Substitutions in a nanobody directed at Silvimonas NirD

The starting design is a 119-residue nanobody (VHH) modelled against NirD, the small subunit of nitrite reductase from Silvimonas. Residues are numbered sequentially along each chain, not by an antibody scheme.

Target sequence: MKQFQKICALHEIPSQGARVVNTDRQSQAIALFRTADDKVYALDDHCPHKGGALSHGLVFGGAVACPLHNFKVDLATGGAMAPEQGQVPCHTVEVRDGEVWLAVS

Starting nanobody: QVKLEESGGGLVQAGRSLRLSCAASEHTDPIIWEGWFRQAPGKERESVAVIFWAQPIISYADSVKGRFTISRDNAKKTLYLQMNSLKPEDTAVYYCAALEDPGNKQLSWGQGTQVTVSS

Structure prediction before any mutation:
Amino acid sequence: MKQFQKICALHEIPSQGARVVNTDRQSQAIALFRTADDKVYALDDHCPHKGGALSHGLVFGGAVACPLHNFKVDLATGGAMAPEQGQVPCHTVEVRDGEVWLAVS
Amino acid sequence: QVKLEESGGGLVQAGRSLRLSCAASEHTDPIIWEGWFRQAPGKERESVAVIFWAQPIISYADSVKGRFTISRDNAKKTLYLQMNSLKPEDTAVYYCAALEDPGNKQLSWGQGTQVTVSS
Repeated sequence: MKQFQKICALHEIPSQGARVVNTDRQSQAIALFRTADDKVYALDDHCPHKGGALSHGLVFGGAVACPLHNFKVDLATGGAMAPEQGQVPCHTVEVRDGEVWLAVS
Repeated sequence: QVKLEESGGGLVQAGRSLRLSCAASEHTDPIIWEGWFRQAPGKERESVAVIFWAQPIISYADSVKGRFTISRDNAKKTLYLQMNSLKPEDTAVYYCAALEDPGNKQLSWGQGTQVTVSS
């Protein structure tokens, strides 16, 4: 069984936006993305092509797009969307009774 | 949260120019980036031109490089998009957007302004 940590309430993540999570146990910040239909996804807060914070991106549908280059990452898989290539590590996240839980270790 | 209002759209012949304006008000936090986006019918919204202020960096979509210019008048709190050599493919609703950094990363959008380029 994965261990989960309660991070925040769902409403603390902006719709079509992100909340950045820094933990003492990880060197890479994690971005929690909330889509318009209130699903939550967790990815490393790092753009795989040119660096920078993925949390600054544009959230539409099931993707986040870098505003500088329209580089799109699928939120469910962390994979770059064609024609781009690359991968962003995903983390398991669950929404339970309006609270967001992030899998740790 | 910043409030954004676009203006300057319209019907224009291919090869001509148009300037869009985006007036900003009510923002209280630093702007991380601001820019212009567009959405053509049946297509996803895409970035056109963005200023990322930390460096600063200005980025343009490949399809508009050399034809479009983004600029800002800080005194008027107004972002501009100068669109030269317009093509029918530029037809879209144009939106301005800005990201403020209060710790939550939520975009603010304008209402959109229609640009229609006829051949």

All structures and outcomes here are computed predictions, and none has been checked by experiment.

The nanobody sits on the target with both its loops and its framework. Binder residues I32 and W33 (CDR1), F52 (CDR2), and L99 and K105 (CDR3) surround target H56. K105 also forms a backbone hydrogen bond with target A18, while N104 and Q106 rest on target P14. Binder F37, L107 and W109 cover target L58. In the framework, E44 forms a salt bridge with target K72, and S47 hydrogen-bonds to target N70 and the backbone of P67. All substitutions are in the binder, and each variant is built on the running best.

1. P102D with L107W is predicted to be favorable for binding. In CDR3, L107 touches only target L58, whereas tryptophan keeps that contact, reaches target P67 and hydrogen-bonds to the target H56 backbone. A large ring bearing a hydrogen-bond donor plausibly suits this partly nonpolar surface. Position 102 has no steady contact in either form, although the pairing leaves the credit uncertain. Both substitutions enter the running best.

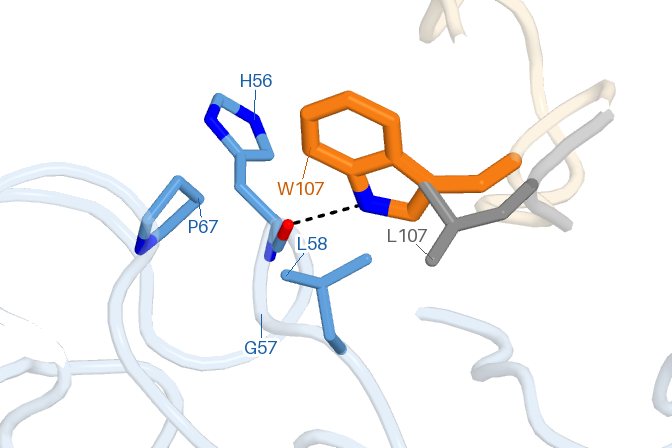
L107W beside target H56, G57, L58 and P67, with the old side chain in gray, the new one in orange and target residues in blue. Here and below, any dashes link polar atoms that lie close in one sampled model; a bond that most other predictions lack is treated as absent in the text.

2. The short version for K105Y with W107P: likely worse binding. Y105 meets target V20 and H56 but lacks the backbone bond to A18. P107 gives up the tryptophan's contacts and only grazes target Q16. The pose shifts, and binder W33 leaves target H56 and P67. Proline has neither a broad ring nor a donor and may distort CDR3. The pair is discarded.

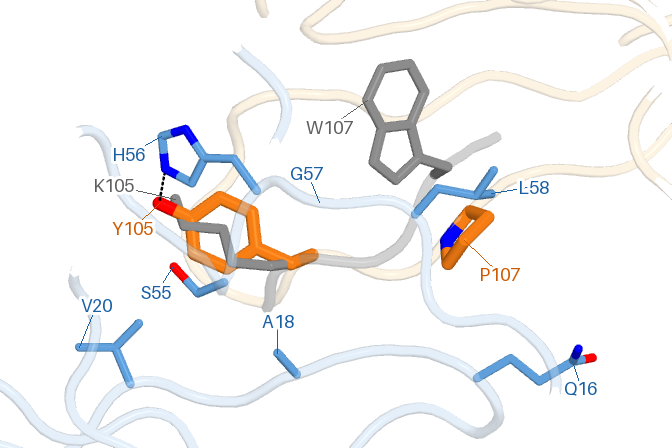
K105Y and W107P with target Q16, A18, V20, H56 and L58.

3. The S59W and K105I variant has been compared with the running best, and its predicted binding is far worse. No reliable pose emerges. In the running best, S59 of CDR2 hydrogen-bonds to the target L68 backbone, and K105 lies along target A18, S55 and H56. Tryptophan may crowd the first site, or branched isoleucine may fit the second poorly. Neither is kept.

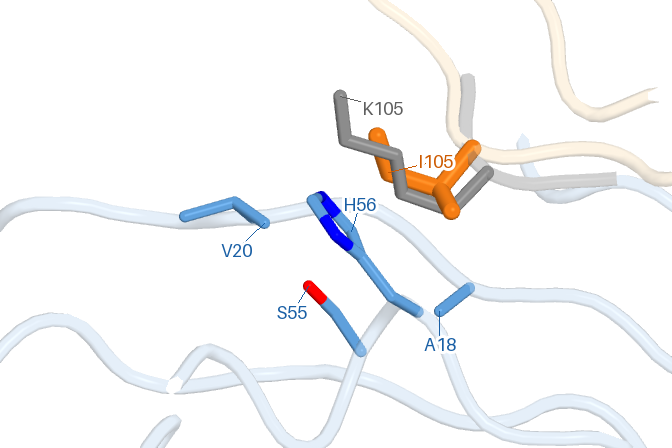
K105I with target A18, V20, S55 and H56.

4. As for L99A with N104Q, the binder is expected to end up binding worse. Alanine appears too short to reach target H56 as leucine does. Q104 loses the hydrogen bond that asparagine makes to target R19 in the running best, and it scarcely meets target P14. Either loss could matter, and both substitutions are dropped.

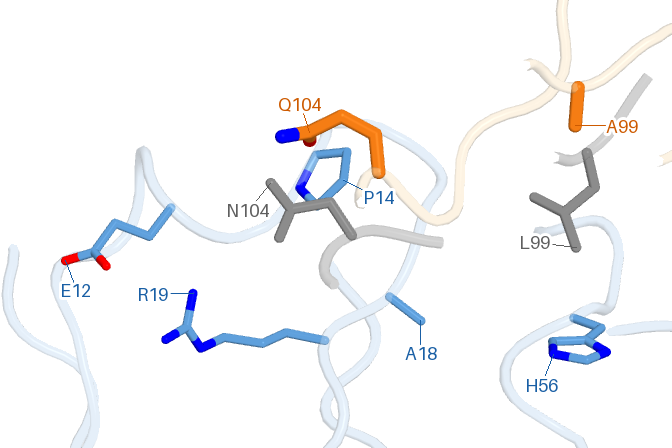
N104Q and L99A with target P14, R19 and H56.

5. L99W with N104T is predicted to be unfavorable for binding. W99 still contacts target H56, but binder K105 loses its packing against target S55 and H56, perhaps displaced by the larger ring. T104 makes no bond to target R19 and only brushes P14 and A18. The running best is unchanged.

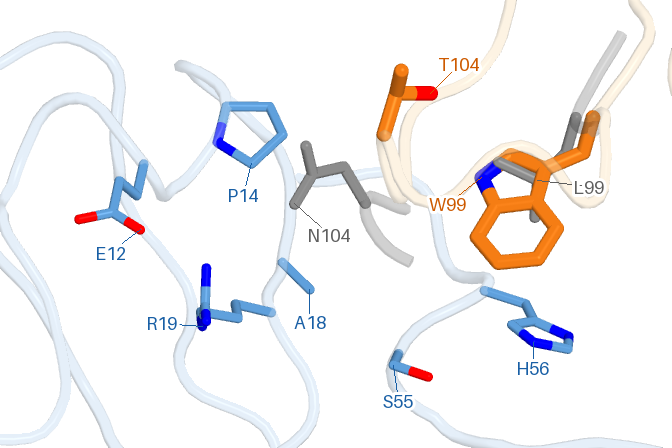
N104T and L99W with target P14, A18, R19, S55 and H56.

6. The short version for L99V with G103D: likely much worse binding. The model cannot place this variant with confidence. Valine shortens the side chain facing target H56, while aspartate adds bulk and charge where glycine skims nonpolar target V20. The CDR3 loop may also need glycine's flexibility. Neither substitution is retained.

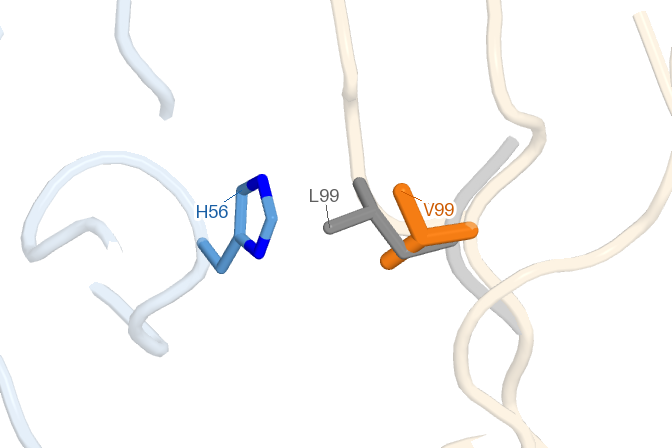
L99V near target H56, with the variant laid onto the earlier design's pose.

7. The V50T and L99Y variant is judged worse than the running best in predicted binding. In CDR2, the threonine hydroxyl adds a bond to the target P67 backbone, which valine cannot make. Y99 stays on target H56, but binder K105 loses its packing on target S55 and H56, and binder N104 leaves target P14. The resemblance to variant 5 suggests that a large ring at 99 disturbs its neighbors. Both are discarded.

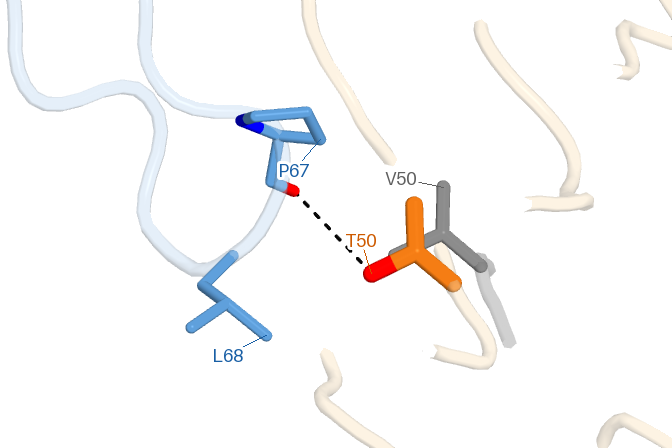
V50T with target P67 and L68.

8. As for N104Q alone, the binder is expected to bind about as well as before. The longer amide keeps contact with target P14 but loses the bond to target R19, which thus seems dispensable. This points to L99A as the likelier liability in variant 4. N104 stays.

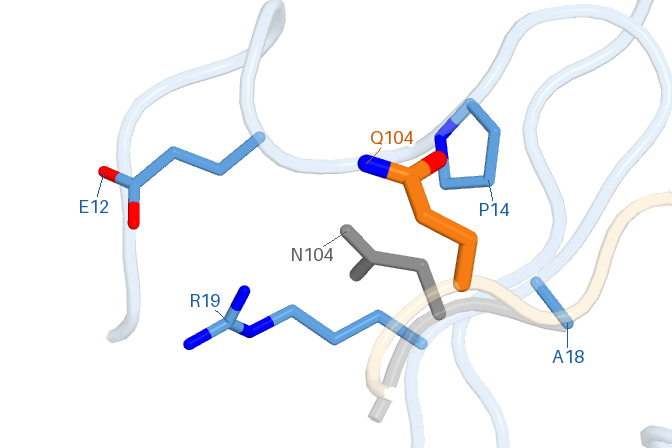
N104Q with target E12, P14, A18 and R19.

9. N104D is predicted to be neutral for binding. Aspartate might be expected to pair with target R19, yet it makes no steady contact, possibly because acidic target E12 is also close. Losing asparagine's contacts again costs little. The running best is unchanged.

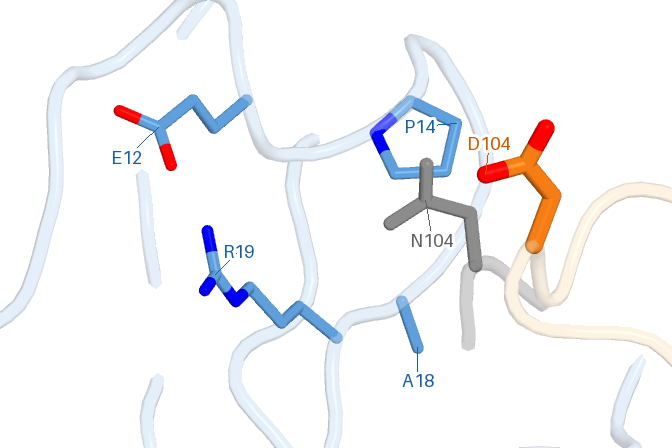
N104D with target E12, P14, A18 and R19.

10. The short version for K105Y alone: likely better binding. Tyrosine preserves the backbone bond to target A18 and the packing on S55 and H56, and its side chain rests on target V20 in place of A18. An aromatic ring probably covers this patch better than flexible, charged lysine. The result also implicates W107P in variant 2. K105Y joins the running best.

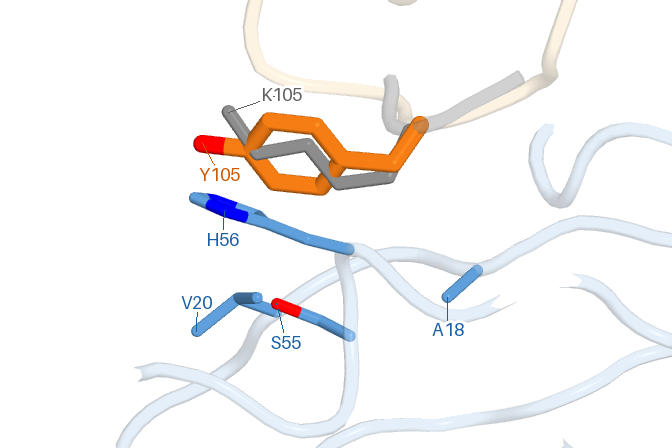
K105Y with target A18, V20, S55 and H56.

11. The W53L and Q106P variant is judged far worse in predicted binding. Position 53 in CDR2 has no steady contact before or after. P106 still touches target P14 but loses glutamine's bond to the target S15 backbone, and binder Y105 loses its backbone bond to target A18. Proline may force this stretch of CDR3 out of alignment, though W53L could contribute. Neither is kept.

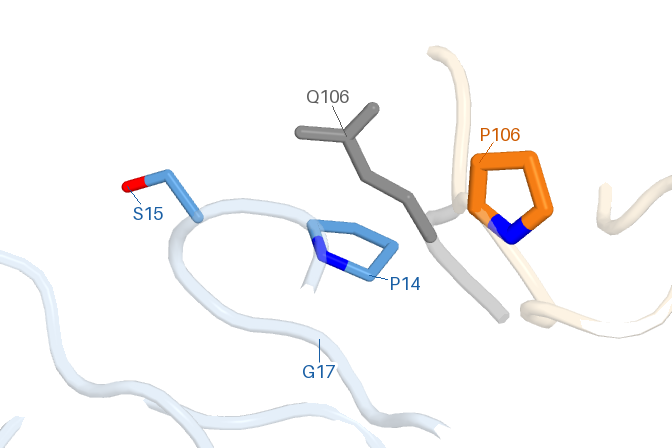
Q106P with target P14, S15 and G17.

12. As for L99F with Y105G, the binder is expected to end up binding worse. F99 remains against target H56. Glycine keeps the backbone bond to target A18 but has no side chain to cover V20, S55 and H56. Binder I32 also leaves target H56, and binder N104 releases target R19. The missing tyrosine ring is a plausible cause, although L99F is not separated from it. The pair is dropped.

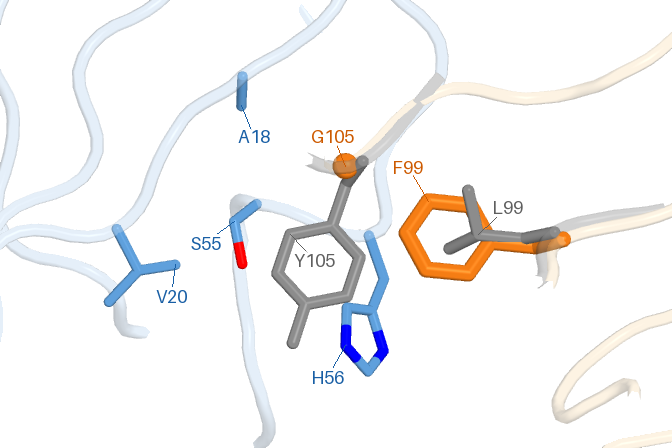
Y105G and L99F with target A18, V20, S55 and H56.

13. D101Y with Q106R is predicted to be favorable for binding. Position 101 has no steady contact either way. R106 stays on target P14 but forgoes the bond to S15. Elsewhere, binder N104 and S47 gain bonds to the backbones of target E12 and P67, respectively, and F52 gains contact with target H56. Binder I32 leaves target H56, and S59 loses its bond to target L68. The benefit may come from this resettling and cannot be assigned to either substitution. Both enter the running best.

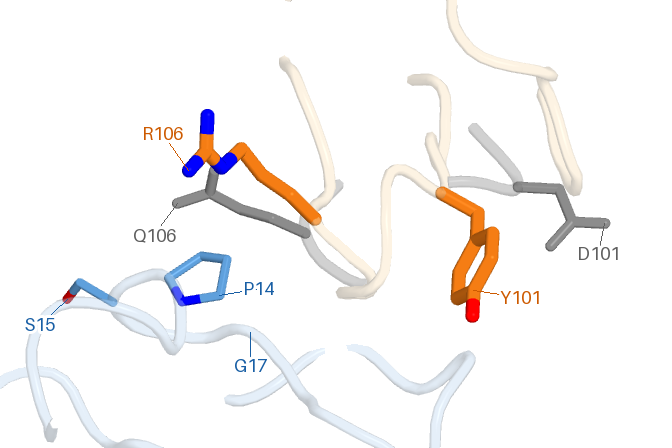
Q106R and D101Y with target P14, S15 and G17.

14. The short version for E34M with W53L: likely worse binding. Neither position, in CDR1 and CDR2 respectively, contacts the target steadily in either form. Binder S59 regains its bond to target L68, but S47 loses a bond to target N70 and F52 leaves target H56. Any effect is presumably indirect, through loop support. Both are discarded.

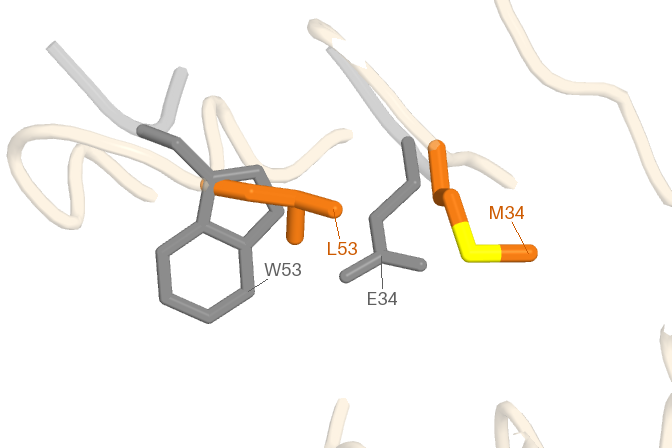
E34M and W53L, with no target residue near enough to be drawn.

15. The I58T variant is judged worse in predicted binding. This CDR2 position has no steady contact as either residue, yet binder W33 leaves target P67, F52 leaves target H56, and S47 loses a bond to target N70. The larger, nonpolar isoleucine may brace the residues that form the interface. It is retained.

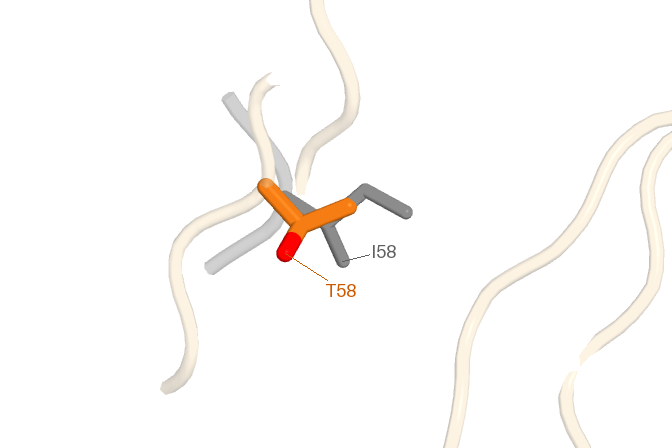
I58T, with no target residue close enough to appear.

16. As for P56G, the binder is expected to end up binding worse. Neither residue at this CDR2 position engages the target steadily, but binder S47 loses its hydrogen bonds to target N70. Exchanging rigid proline for flexible glycine may loosen the loop and the strand leading into it. Proline stays.

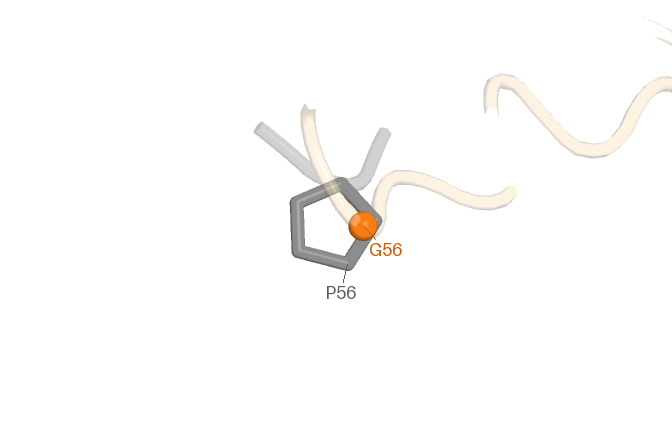
P56G, with no target residue within drawing range.

17. D29G with I58T is predicted to be unfavorable for binding. Neither position 29 in CDR1 nor position 58 makes steady contact, before or after. As in variant 15, binder S47 loses a bond to target N70 and F52 leaves target H56. I58T could account for this, and D29G does not rescue it. Neither is kept.

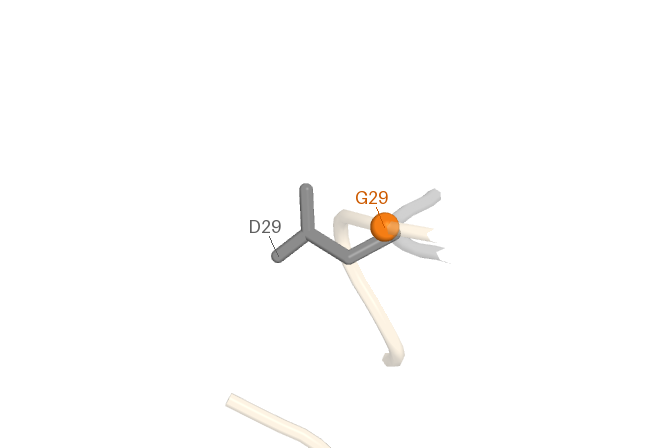
D29G, with no target residue near enough to be shown.

18. The short version for F52L: likely no change in binding. Leucine gives up the ring's contact with target H56, while binder S59 regains its bond to the target L68 backbone. The two changes may offset each other, or the F52 contact may be worth little. F52 remains.

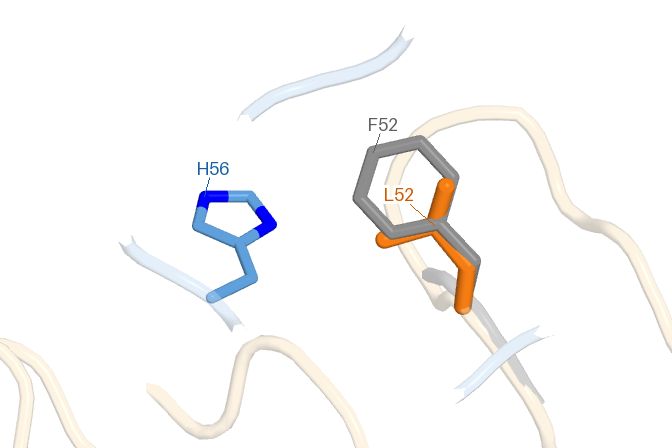
F52L with target H56.

19. The L99I and Y105F variant is judged far worse in predicted binding. No dependable pose is found, so contacts cannot explain the result. Isoleucine moves the branch of the side chain facing target H56 next to the backbone, as valine does in variant 6. Phenylalanine removes the hydroxyl from the ring covering target V20, S55 and H56. Either could be responsible, and both are dropped.

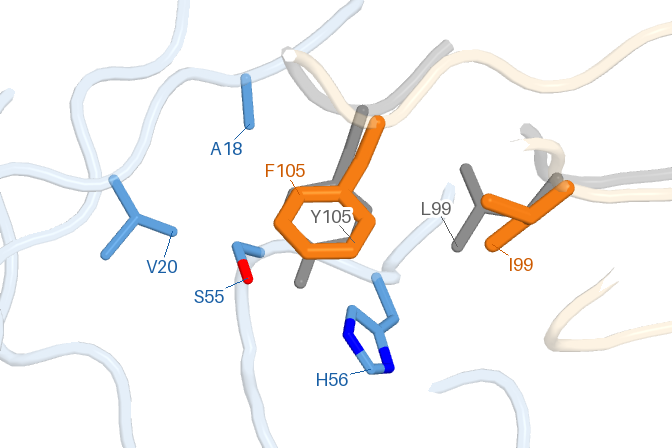
Y105F and L99I with target A18, V20, S55 and H56.

The best design overall is variant 13, which carries D101Y, P102D, K105Y, Q106R and L107W, all in CDR3. Its predicted binding is far better than that of the starting design, and its interface is modelled with confidence.

Final nanobody: QVKLEESGGGLVQAGRSLRLSCAASEHTDPIIWEGWFRQAPGKERESVAVIFWAQPIISYADSVKGRFTISRDNAKKTLYLQMNSLKPEDTAVYYCAALEYDGNYRWSWGQGTQVTVSS

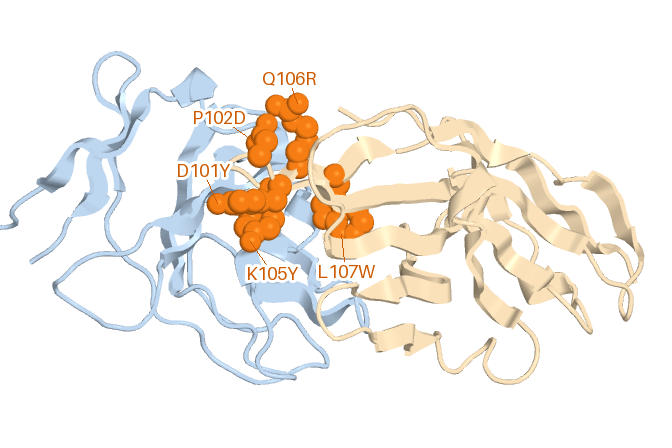
The final complex, with the target in pale blue, the binder in pale orange and side chains that differ from the start as orange spheres.

Against this target, the predictions favor aromatic and nonpolar side chains around target H56, held by hydrogen bonds to the target backbone. Binder W33, L99, Y105 and W107 form this core. Tyrosine at 105, the only improvement isolated by a single substitution, covers target V20, S55 and H56 while its backbone pairs with A18. Tryptophan at 107 spans target L58 and P67 and bonds to the backbones of H56 and G57. Leucine appears best sized at 99, since every replacement fares worse, although always alongside a second substitution.

The framework supplies nonpolar F37 and W109 for target L58, small polar S47 for target P67 and N70, and acidic E44 for target K72. These contacts persist in the final design, but the positions are never varied. Position 104 tolerates glutamine or aspartate and position 52 tolerates leucine, while arginine at 106 is accommodated beside target P14.

The predictions argue against proline at 106 or 107, glycine at 105, and smaller, beta-branched or aromatic residues at 99, though all of this evidence comes from paired substitutions. They also favor keeping binder P56 and I58, whose replacement weakens predicted binding even though neither steadily touches the target.